# Reading a nanobody interface, one step at a time

The starting design is a 120-residue nanobody set against a largely helical face of its target, a tetratricopeptide repeat protein from Acidobacteriota. Structures and outcomes here are computed, not measured: each verdict on binding comes from assessing a predicted interface.

Target sequence: MFELKRLSMSAIPAALARAERYRLLNEPEEAQSICEDILHVDPSNRDAIVTLILALTDAFPRGAGNAVSRAQEYVAKLGSEYERSYYAGIVAERRARALLDRGGPGRALPAGDWLREAMRAFERAEAVKPVDNDDALLRWNACVRLFQHHPELMVTDEERTAPLMLE

Starting nanobody: EVQLVESGGGLVQAGGSLRLSCAASGFTISYSLMYWYRQAPGKEREWVAAIYLNGDTSYADSVKGRFTISRDNSKNTVYLQMNSLKPEDTAVYYCNVRNYWDDDDDYDYWGQGTQVTVSS

The two are predicted to dock like this:
């Protein structure tokens, strides 16, 4: 029987750097595992929470079970309204992009819904942003460009008349 | 497994009020996009109201000022308070969640609906 071991507190900076490297190597499951070890011993570590959120979103294209709800739970743990709004936008934007990339029947409607949710979140983040930080503006513009390239996403809630159900 | 169960429908006179409930299980409503739709006899299903992740809400023009969507995260339940009801509001009301986790099989989930009948 194998059991998890506890990370030492002094090893956290190196562990975080490794988790970020695993994300760049497109190995997000390894990044998630390291972030979980950090959060087990330091539950409020902001950088580990952010890295875990991003690693969870990297899994969206593969349909990674409950990754969306897990990412949203960690977004709620961020301390500032700016961070919660900004990363809520990132989660929603990446969900929209993953739905578009997978393709298939009926994906445009949900992708558009999540992309509008992302834009709503980035607009809120911009309203409370730190001085000289235009990150939310950059993401807003990226979302606008995504709509421009995918006009099928422009269906509003009011225009949606039939249930979007799989058959 | 995701389930949505609507309740609170019934017969009411014009000008009256009803409060619909949508009890959710298998997911957490605070992290999902939640909607109310309705379908009158012989018509297509139409959007009524939405509550977004940050708690903001939006409404169809036909119900603005009369209907209020809300949620209670501790009960995992979404509500639709319907005031100043009109015969035109007569429909089956459906709760909807967009909580797509995986491939092509299950994109969003609908309840079975609750009937609202507004007499003139």
């Amino acid at each position: 029987m194998f059991e998890l071991k506890r990370l030492s507190m002094s090893a956290i900076p190196a562990a975080l750097a490794r988790a970020e490297r695993y994300r760049l190597l497109n190995e997000p499951e390894e990044a998630q595992s390291i972030c979980e070890d950090i959060l087990h011993v330091d539950p409020s570590n902001r950088d580990a929470i952010v890295t875990l959120i991003l690693a969870l979103t990297d899994a969206f294209p593969r349909g990674a079970g409950n990754a969306v709800s897990r990412a949203q739970e960690y977004v709620a743990k961020l301390g500032s309204e700016y961070e919660r709004s900004y990363y809520a936008g990132i989660v929603a934007e990446r969900r929209a992009r993953a739905l578009l990339d997978r393709g298939g029947p009926g994906r445009a409607l949900p992708a558009g819904d999540w992309l509008r949710e992302a834009m709503r979140a980035f607009e809120r983040a911009e309203a409370v942003k730190p001085v000289d930080n235009d990150d939310a503006l950059l993401r807003w513009n990226a979302c606008v460009r995504l709509f421009q390239h995918h006009p099928e996403l422009m269906v509003t809630d009011e225009e949606r008349t039939a249930p979007l159900m799989l058959e | 497994e995701v389930q949505l169960v609507e309740s609170g429908g019934g017969l009411v006179q014009a000008g009256g009020s009803l409060r619909l409930s949508c009890a959710a299980s298998g997911f957490t409503i605070s992290y999902s996009l939640m909607y109310w739709y309705r379908q009158a006899p012989g018509k297509e299903r139409e959007w009524v109201a939405a509550i977004y992740l940050n708690g903001d809400t939006s409404y169809a023009d036909s119900v603005k000022g009369r209907f209020t969507i809300s949620r209670d995260n501790s009960k995992n339940t979404v509500y639709l308070q319907m005031n100043s009801l009109k015969p035109e509001d007569t429909a089956v009301y459906y709760c909807n969640v967009r909580n797509y986790w995986d491939d092509d099989d299950d994109y969003d989930y609908w309840g079975q609906g609750t009937q609202v009948t507004v007499s003139s």

Numbering runs sequentially along each chain, without an antibody scheme. The binder's CDR1 loop lies against the target's Gln72, Glu73, Asp113, Trp114 and Glu117, and CDR2 reaches along to Arg120 and Arg124. CDR3 stretches from the target's Val68 to Asp157 and Arg160, where the framework also makes contact. Each step alters the best design so far and is compared with it.

## 1. Tryptophan 101 to serine

The binder's Trp101, in CDR3, rests against the target's Val68 and Ser69. Could serine here weaken the interaction? Unlikely; it is predicted to strengthen it, and the swap is kept.

Ser101 only grazes the target's Arg95, but the binder resettles: Asn99 hydrogen-bonds to the target's Trp114 and Asp102 meets its Asn66, although the salt bridge to its Arg124 goes. Shedding bulk may let the neighboring residues seat better.

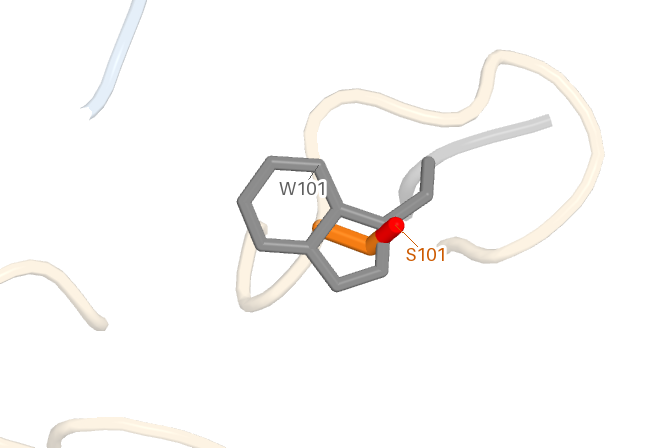
Tryptophan 101 to serine, with the old binder overlaid on the new pose, the old side chain gray and the new orange; target residues, blue in these close-ups, are too distant to appear. Here and below, any dashes link polar atoms that lie close in one sampled model; the discussion ignores those that don't recur across predictions.

## 2. Tyrosine 107 to histidine

Tyr107, in CDR3, lies against the target's Leu109 and Pro110 and hydrogen-bonds to Asp113 and Arg160. Does the histidine variant bind more tightly? No, far less tightly, by prediction.

No reliable pose emerges. The smaller, more polar ring probably cannot both cover the hydrophobic patch and reach the charged partners.

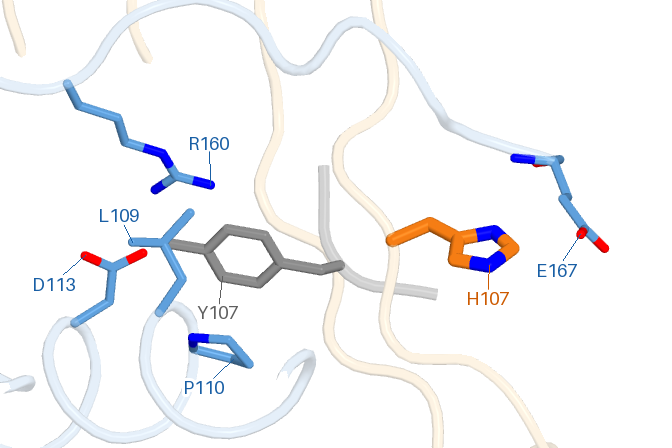
Tyrosine 107 to histidine, with the target's Leu109, Pro110, Asp113 and Arg160.

## 3. Aspartate 102 to glycine, tyrosine 107 to aspartate

Asp102, in CDR3, hydrogen-bonds to the target's backbone at Asn66 and Ala67, while Tyr107 covers its Leu109 and Pro110. Is this pair worth making? Probably not; binding is predicted to fall.

Gly102 just brushes the target's Gly65, and Asp107 finds no lasting partner. The salt bridge to the target's Arg107 passes from the binder's Asp105 to Asp106. Either swap could explain the loss, and the contacts do not show why it is milder than with histidine 107.

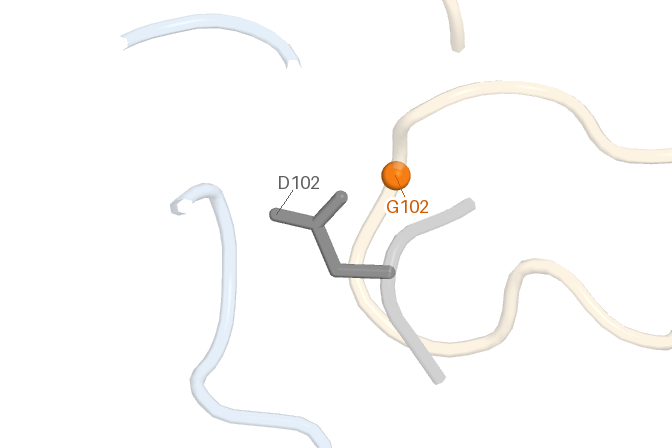
Aspartate 102 to glycine, with the old binder overlaid on the new pose and no target residue near enough to draw.

## 4. Serine 101 to arginine, aspartate 104 to glutamate

Ser101 makes little contact, while Asp104, also in CDR3, forms salt bridges with the target's Arg102 and Arg107. Do these swaps give the target a stronger partner? No, a weaker one in the model.

Arg101 hydrogen-bonds through its backbone to the target's Arg95, but Glu104 scarcely reaches either former partner, and Asn99 leaves the target's Trp114. Keeping a charge apparently does not guarantee keeping its salt bridges, though either swap may be responsible.

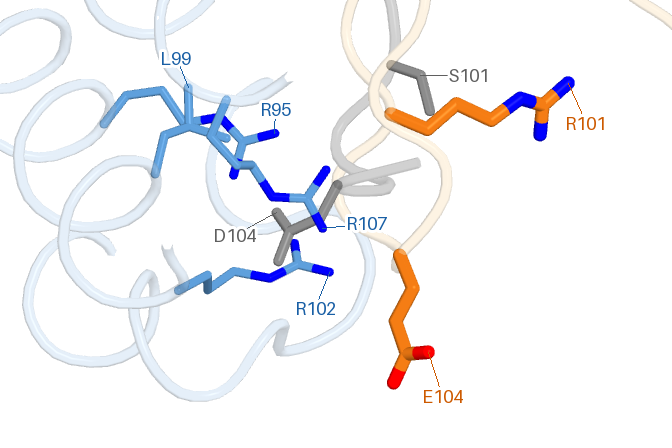
Serine 101 to arginine and aspartate 104 to glutamate, with the target's Arg95, Leu99, Arg102 and Arg107.

## 5. Aspartate 102 to glutamate

Asp102 nestles against the target's Gly65, Asn66 and Val68, where a loop enters a helix. Is the glutamate variant a weaker or stronger partner? Weaker, the prediction suggests.

Glu102 touches only the target's Gly65 and loses the hydrogen bonds to its backbone. The pose shifts, breaking Asn99's bond to the target's Trp114. In this setting, the extra methylene seems to misplace the carboxylate.

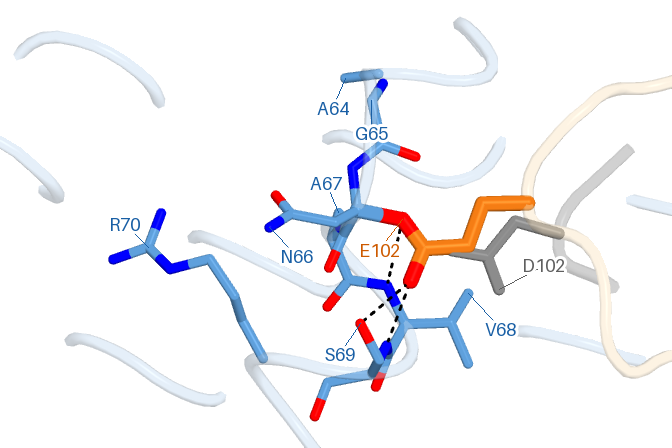
Aspartate 102 to glutamate, beside target residues Ala64 to Arg70.

## 6. Asparagine 99 to methionine

Asn99, in CDR3, leans on the target's Trp114 and hydrogen-bonds to it. Should methionine here be a priority? No; predicted binding falls sharply.

The complex cannot be placed with confidence. Methionine is longer and lacks the amide, so this spot probably needs a compact hydrogen-bonding group.

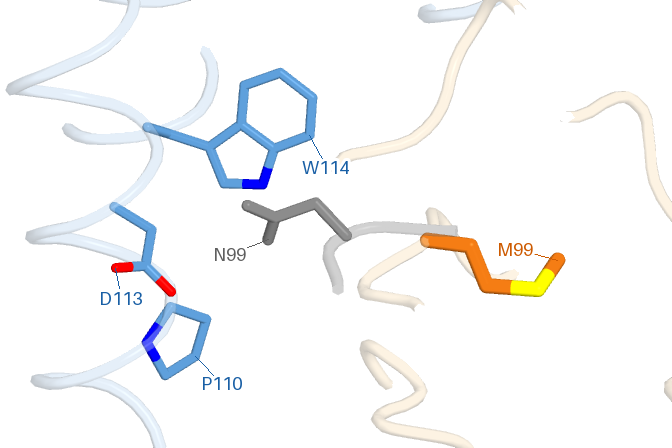
Asparagine 99 to methionine, with the target's Pro110, Asp113 and Trp114.

## 7. Asparagine 99 to methionine, tyrosine 107 to asparagine

Asn99 and Tyr107 engage neighboring target residues, Trp114 and Asp113. Could swapping both weaken the interaction? Yes, a severe weakening is expected.

The model finds no dependable arrangement. Methionine 99 does this alone, so we learn only that asparagine 107 fails to rescue it.

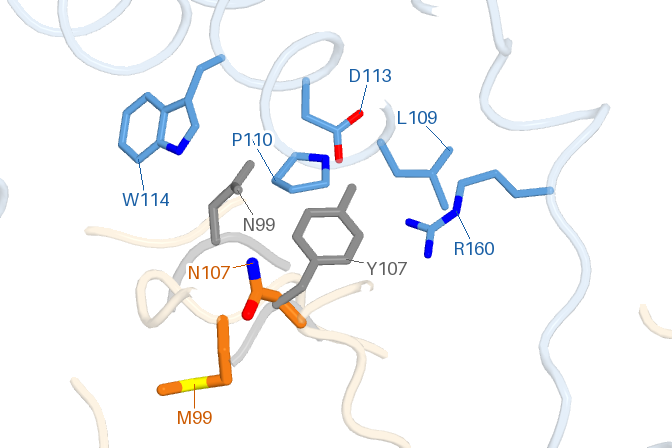
Asparagine 99 to methionine and tyrosine 107 to asparagine, overlaid on the earlier pose near the target's Pro110, Asp113, Trp114 and Arg160.

## 8. Serine 101 to arginine

Ser101 sits at the edge of contact with the target's Arg95. With this swap alone, does the binder hold more tightly? No, less tightly, as modelled.

Arg101's backbone bonds to the target's Arg95, but Asn99 abandons the target's Trp114 and Asp102 slips off its Asn66. This undoes the contacts gained in step 1, suggesting that large side chains at 101 unsettle the loop.

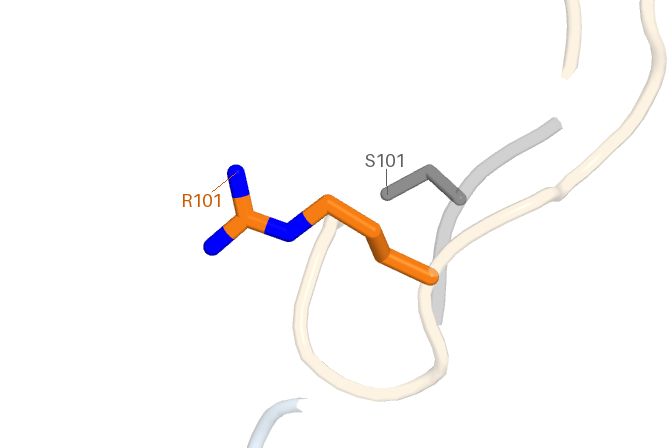
Serine 101 to arginine, with no target residue close enough to show.

## 9. Arginine 98 to lysine

Arg98, at the base of CDR3, forms salt bridges with the target's Asp113 and Asp157, close to its positively charged Arg160. Is lysine worth trying? Probably not; a steep drop in binding is predicted.

The pose becomes uncertain. Lysine keeps the charge, so what is missing is likely arginine's reach and its broad, hydrogen-bonding tip.

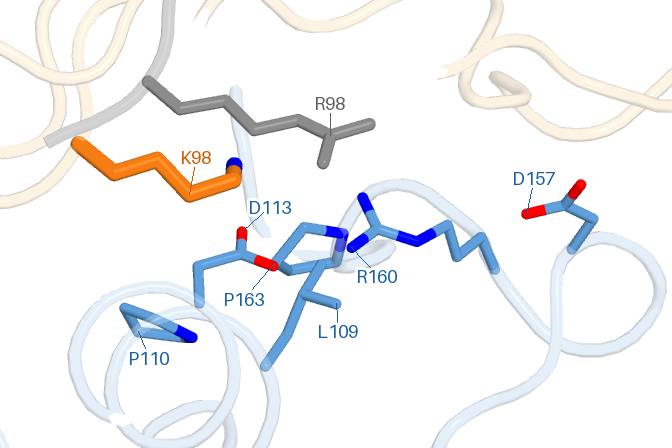
Arginine 98 to lysine, with the target's Asp113, Asp157 and Arg160.

## 10. Tyrosine 31 to arginine, asparagine 99 to methionine

Tyr31, in CDR1, rests on the target's Gln72 and Glu73, and Asn99 holds its Trp114. Does this pair make a stronger partner? No, a much weaker one is predicted.

No convincing complex forms in the model. Arginine might in principle pair with the target's Glu73, but methionine 99 masks any effect it has.

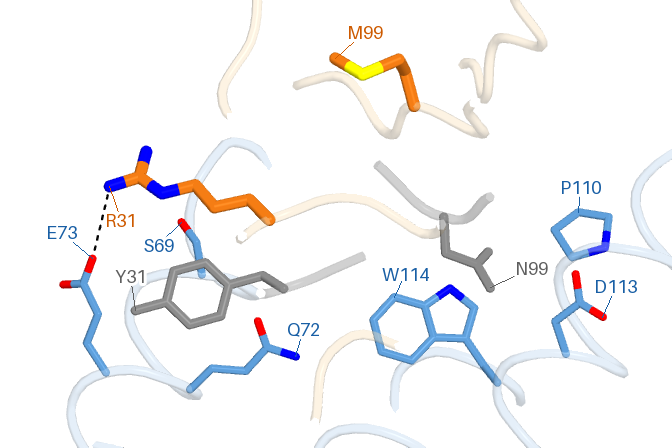
Tyrosine 31 to arginine and asparagine 99 to methionine, with the target's Gln72, Glu73, Asp113 and Trp114.

## 11. Tyrosine 52 to arginine, tyrosine 107 to valine

Tyr52, in CDR2, contacts the target's Glu117 and Arg120 and hydrogen-bonds to Asp157. Tyr107 spans the target's Leu109, Pro110, Asp113 and Arg160. Is this variant weaker or stronger? Much weaker, it appears from the prediction.

Its placement is unresolved. Arg52 could be repelled by the target's Arg120, and valine lacks tyrosine's reach and hydroxyl, but their effects cannot be separated.

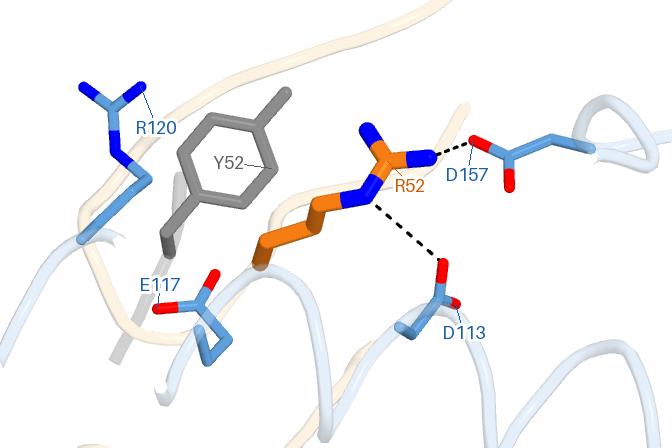
Tyrosine 52 to arginine, with the target's Asp113, Glu117, Arg120 and Asp157.

## 12. Tyrosine 52 to arginine, aspartate 102 to glutamate

Tyr52 lies against the target's Arg120, and Asp102 grips its backbone at Asn66 and Ala67. Does this pair deserve priority? No; computed binding drops steeply.

Again there is no trustworthy pose. Glutamate 102 alone costs less, so arginine 52 probably adds to the damage.

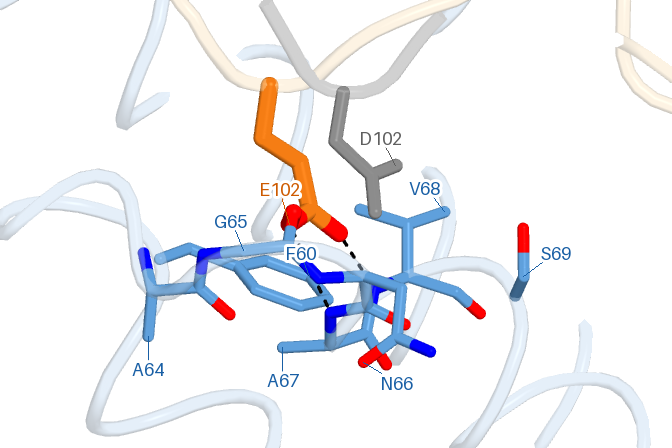
Aspartate 102 to glutamate, with the target's Phe60 and Ala64 to Ser69.

## 13. Leucine 33 to phenylalanine

Leu33, in CDR1, touches the target's Asp113 and Glu117. Could phenylalanine weaken the interaction? Unlikely; it is predicted to strengthen it greatly, and it joins Ser101 in the best design so far.

Phe33 keeps both contacts and adds the target's Trp114. Nearby, the binder's Asn54 and Asp56 engage the target's Arg124, though Leu53 loses its backbone bond to Glu117. The broad ring probably fills the space beside the tryptophan more fully than leucine can.

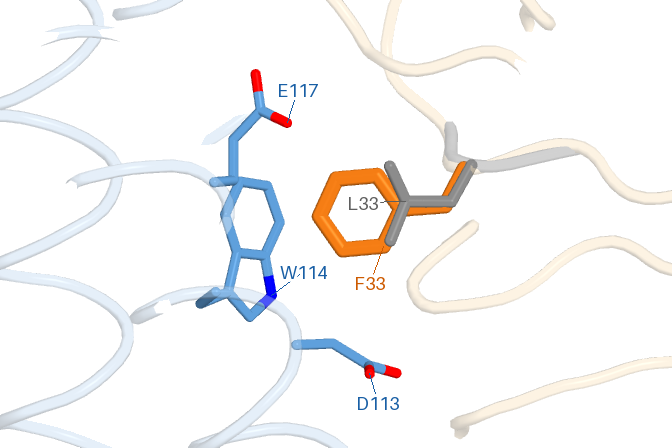
Leucine 33 to phenylalanine, with the target's Asp113, Trp114 and Glu117.

## 14. Tyrosine 35 to glutamate, asparagine 54 to phenylalanine

Tyr35, in CDR1, hydrogen-bonds to the target's Asp157, and Asn54, in CDR2, to its Arg124. Does the double variant bind more tightly? No, it is expected to bind far less tightly.

The model cannot settle on a pose. Glu35 would face another acid and Phe54 may be too bulky, but neither is tested alone.

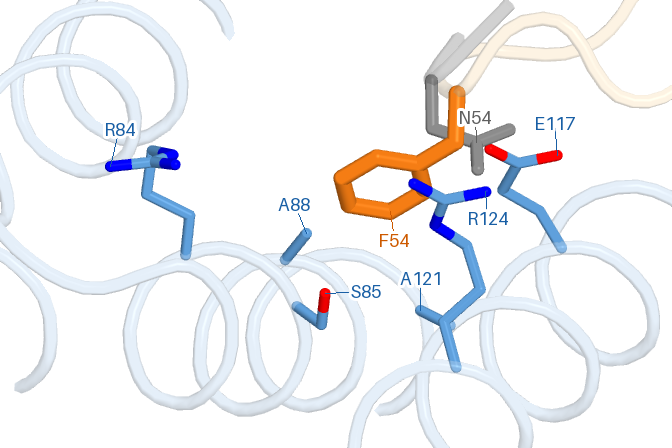
Asparagine 54 to phenylalanine, with the target's Ser85, Ala88, Glu117, Ala121 and Arg124.

## 15. Aspartate 102 to threonine

Asp102 now touches the target's Asn66 and Val68 and hydrogen-bonds to Ser69's side chain and backbone. Is threonine worthwhile? Probably not; predicted binding falls a long way.

Thr102 keeps a backbone bond to the target's Arg95 and touches Gly65, but loses Ser69. Bonds to the target's Trp114, Arg124 and Arg160 also go. Backbone amides at the start of a helix welcome a carboxylate, which a neutral hydroxyl likely replaces poorly.

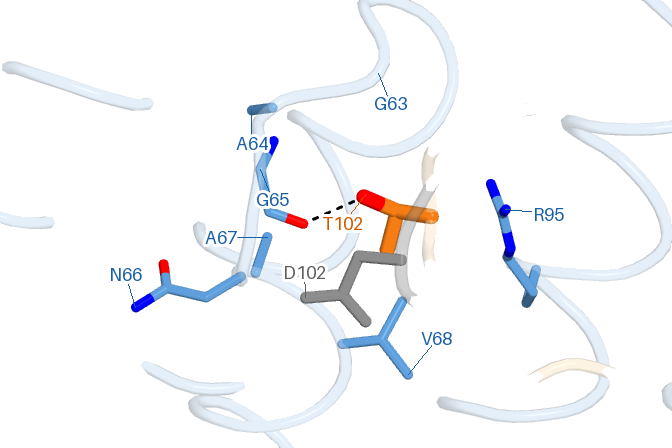
Aspartate 102 to threonine, with target residues Gly63 to Val68 and Arg95.

## 16. Leucine 53 to isoleucine, asparagine 54 to isoleucine

In CDR2, Leu53 lies against the target's Trp114 and Glu117, and Asn54 bonds to its Arg124. Do two isoleucines give the target a stronger partner? Yes, a stronger one by prediction, and both are carried forward.

Ile53 keeps leucine's contacts, while Ile54 settles against the target's Glu117, Ala121 and Arg124. Both make backbone hydrogen bonds to this helix, though Tyr107 releases the target's Arg160. The alanine and the carbon stems of its charged neighbors plausibly offer a hydrophobic seat, but the credit belongs to the pair.

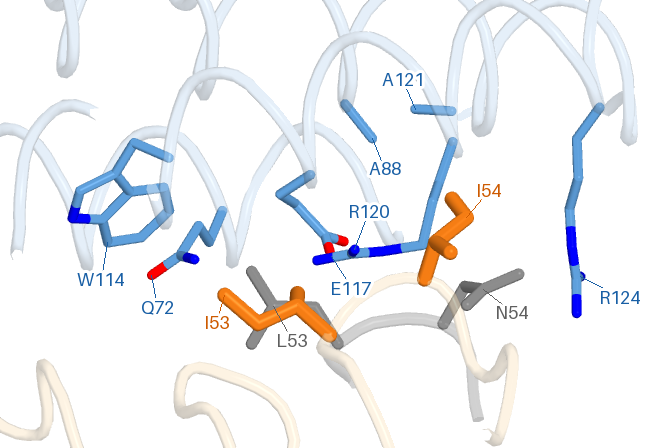
Leucine 53 and asparagine 54 to isoleucine, with the target's Trp114, Glu117, Ala121 and Arg124.

## 17. Tyrosine 52 to phenylalanine, aspartate 102 to glutamate

Tyr52 now touches only the target's Arg120, and Asp102 bonds to its Ser69. Is this variant weaker or stronger? Apparently neither; predicted binding is about the same, so the swaps are not adopted.

Phe52 retains the Arg120 contact, and Glu102 hydrogen-bonds to the target's backbone from Ala67 to Ser69. Unlike in step 5, the longer acid fits, perhaps because the surrounding interface has changed. The two swaps might also offset each other.

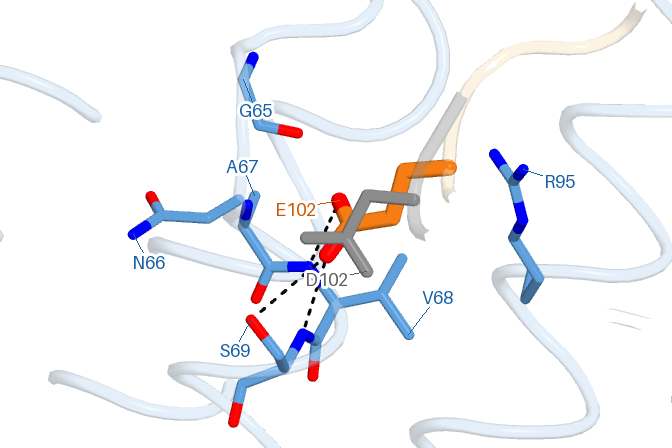
Aspartate 102 to glutamate, with target residues Gly65 to Ser69 and Arg95.

## 18. Tyrosine 35 to arginine, isoleucine 54 to valine

Tyr35 now only skims the target's Arg160, while Ile54 sits against its Glu117, Ala121 and Arg124. Should this pair be prioritized? No; modelled binding falls heavily.

Arg35 forms salt bridges with the target's Asp113 and Asp157, and Val54 keeps its backbone bonds. However, Asn99 loses its hydrogen bonds to the target's Asp113 and Trp114. The arginine may displace a better interaction, although valine's part is unknown.

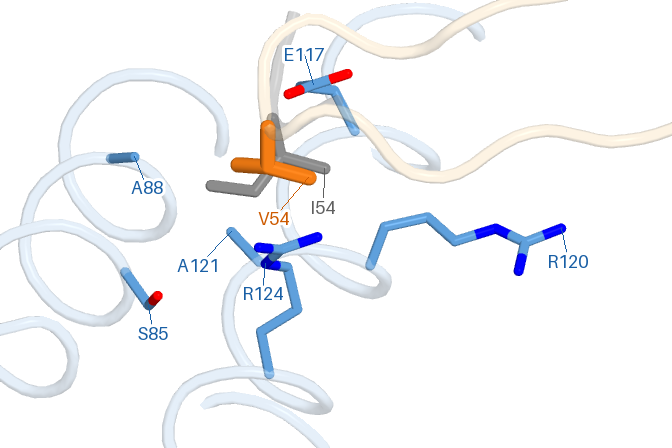
Isoleucine 54 to valine, with the target's Glu117, Arg120, Ala121 and Arg124.

## What the target wants

The best design overall comes from step 16 and carries Phe33, Ile53, Ile54 and Ser101. It is predicted to bind far better than the start, with a confidently modelled interface.

Its sequence: EVQLVESGGGLVQAGGSLRLSCAASGFTISYSFMYWYRQAPGKEREWVAAIYIIGDTSYADSVKGRFTISRDNSKNTVYLQMNSLKPEDTAVYYCNVRNYSDDDDDYDYWGQGTQVTVSS

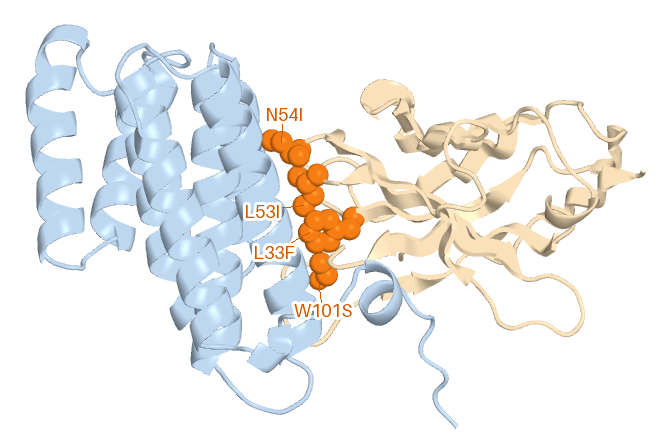
The whole final complex, with the target pale blue, the binder pale orange and the changed side chains as orange spheres.

The predictions favor close coverage of the target helix running from Asp113 to Arg124. On the binder, that means phenylalanine at 33 and a compact amide at 99, both against the target's Trp114, with isoleucines at 53 and 54 and an aromatic ring at 52.

In CDR3, they favor arginine at 98, a small residue at 101, and tyrosine at 107 over the target's Leu109 and Pro110. Position 102 suits an acid facing the helix start near the target's Ser69, with aspartate the more dependable choice. The binder's Asp104 adds salt bridges to the target's Arg95 and Arg102.

The predictions discourage bulk at 101, methionine at 99, lysine at 98, histidine at 107 and threonine at 102. Charged residues at 35 and arginine at 52 also look unfavorable, though they appear only in paired swaps. Above all, they favor preserving the hydrogen bond from the binder's Asn99 to the target's Trp114, whose loss repeatedly accompanies weaker computed binding, even when new salt bridges form.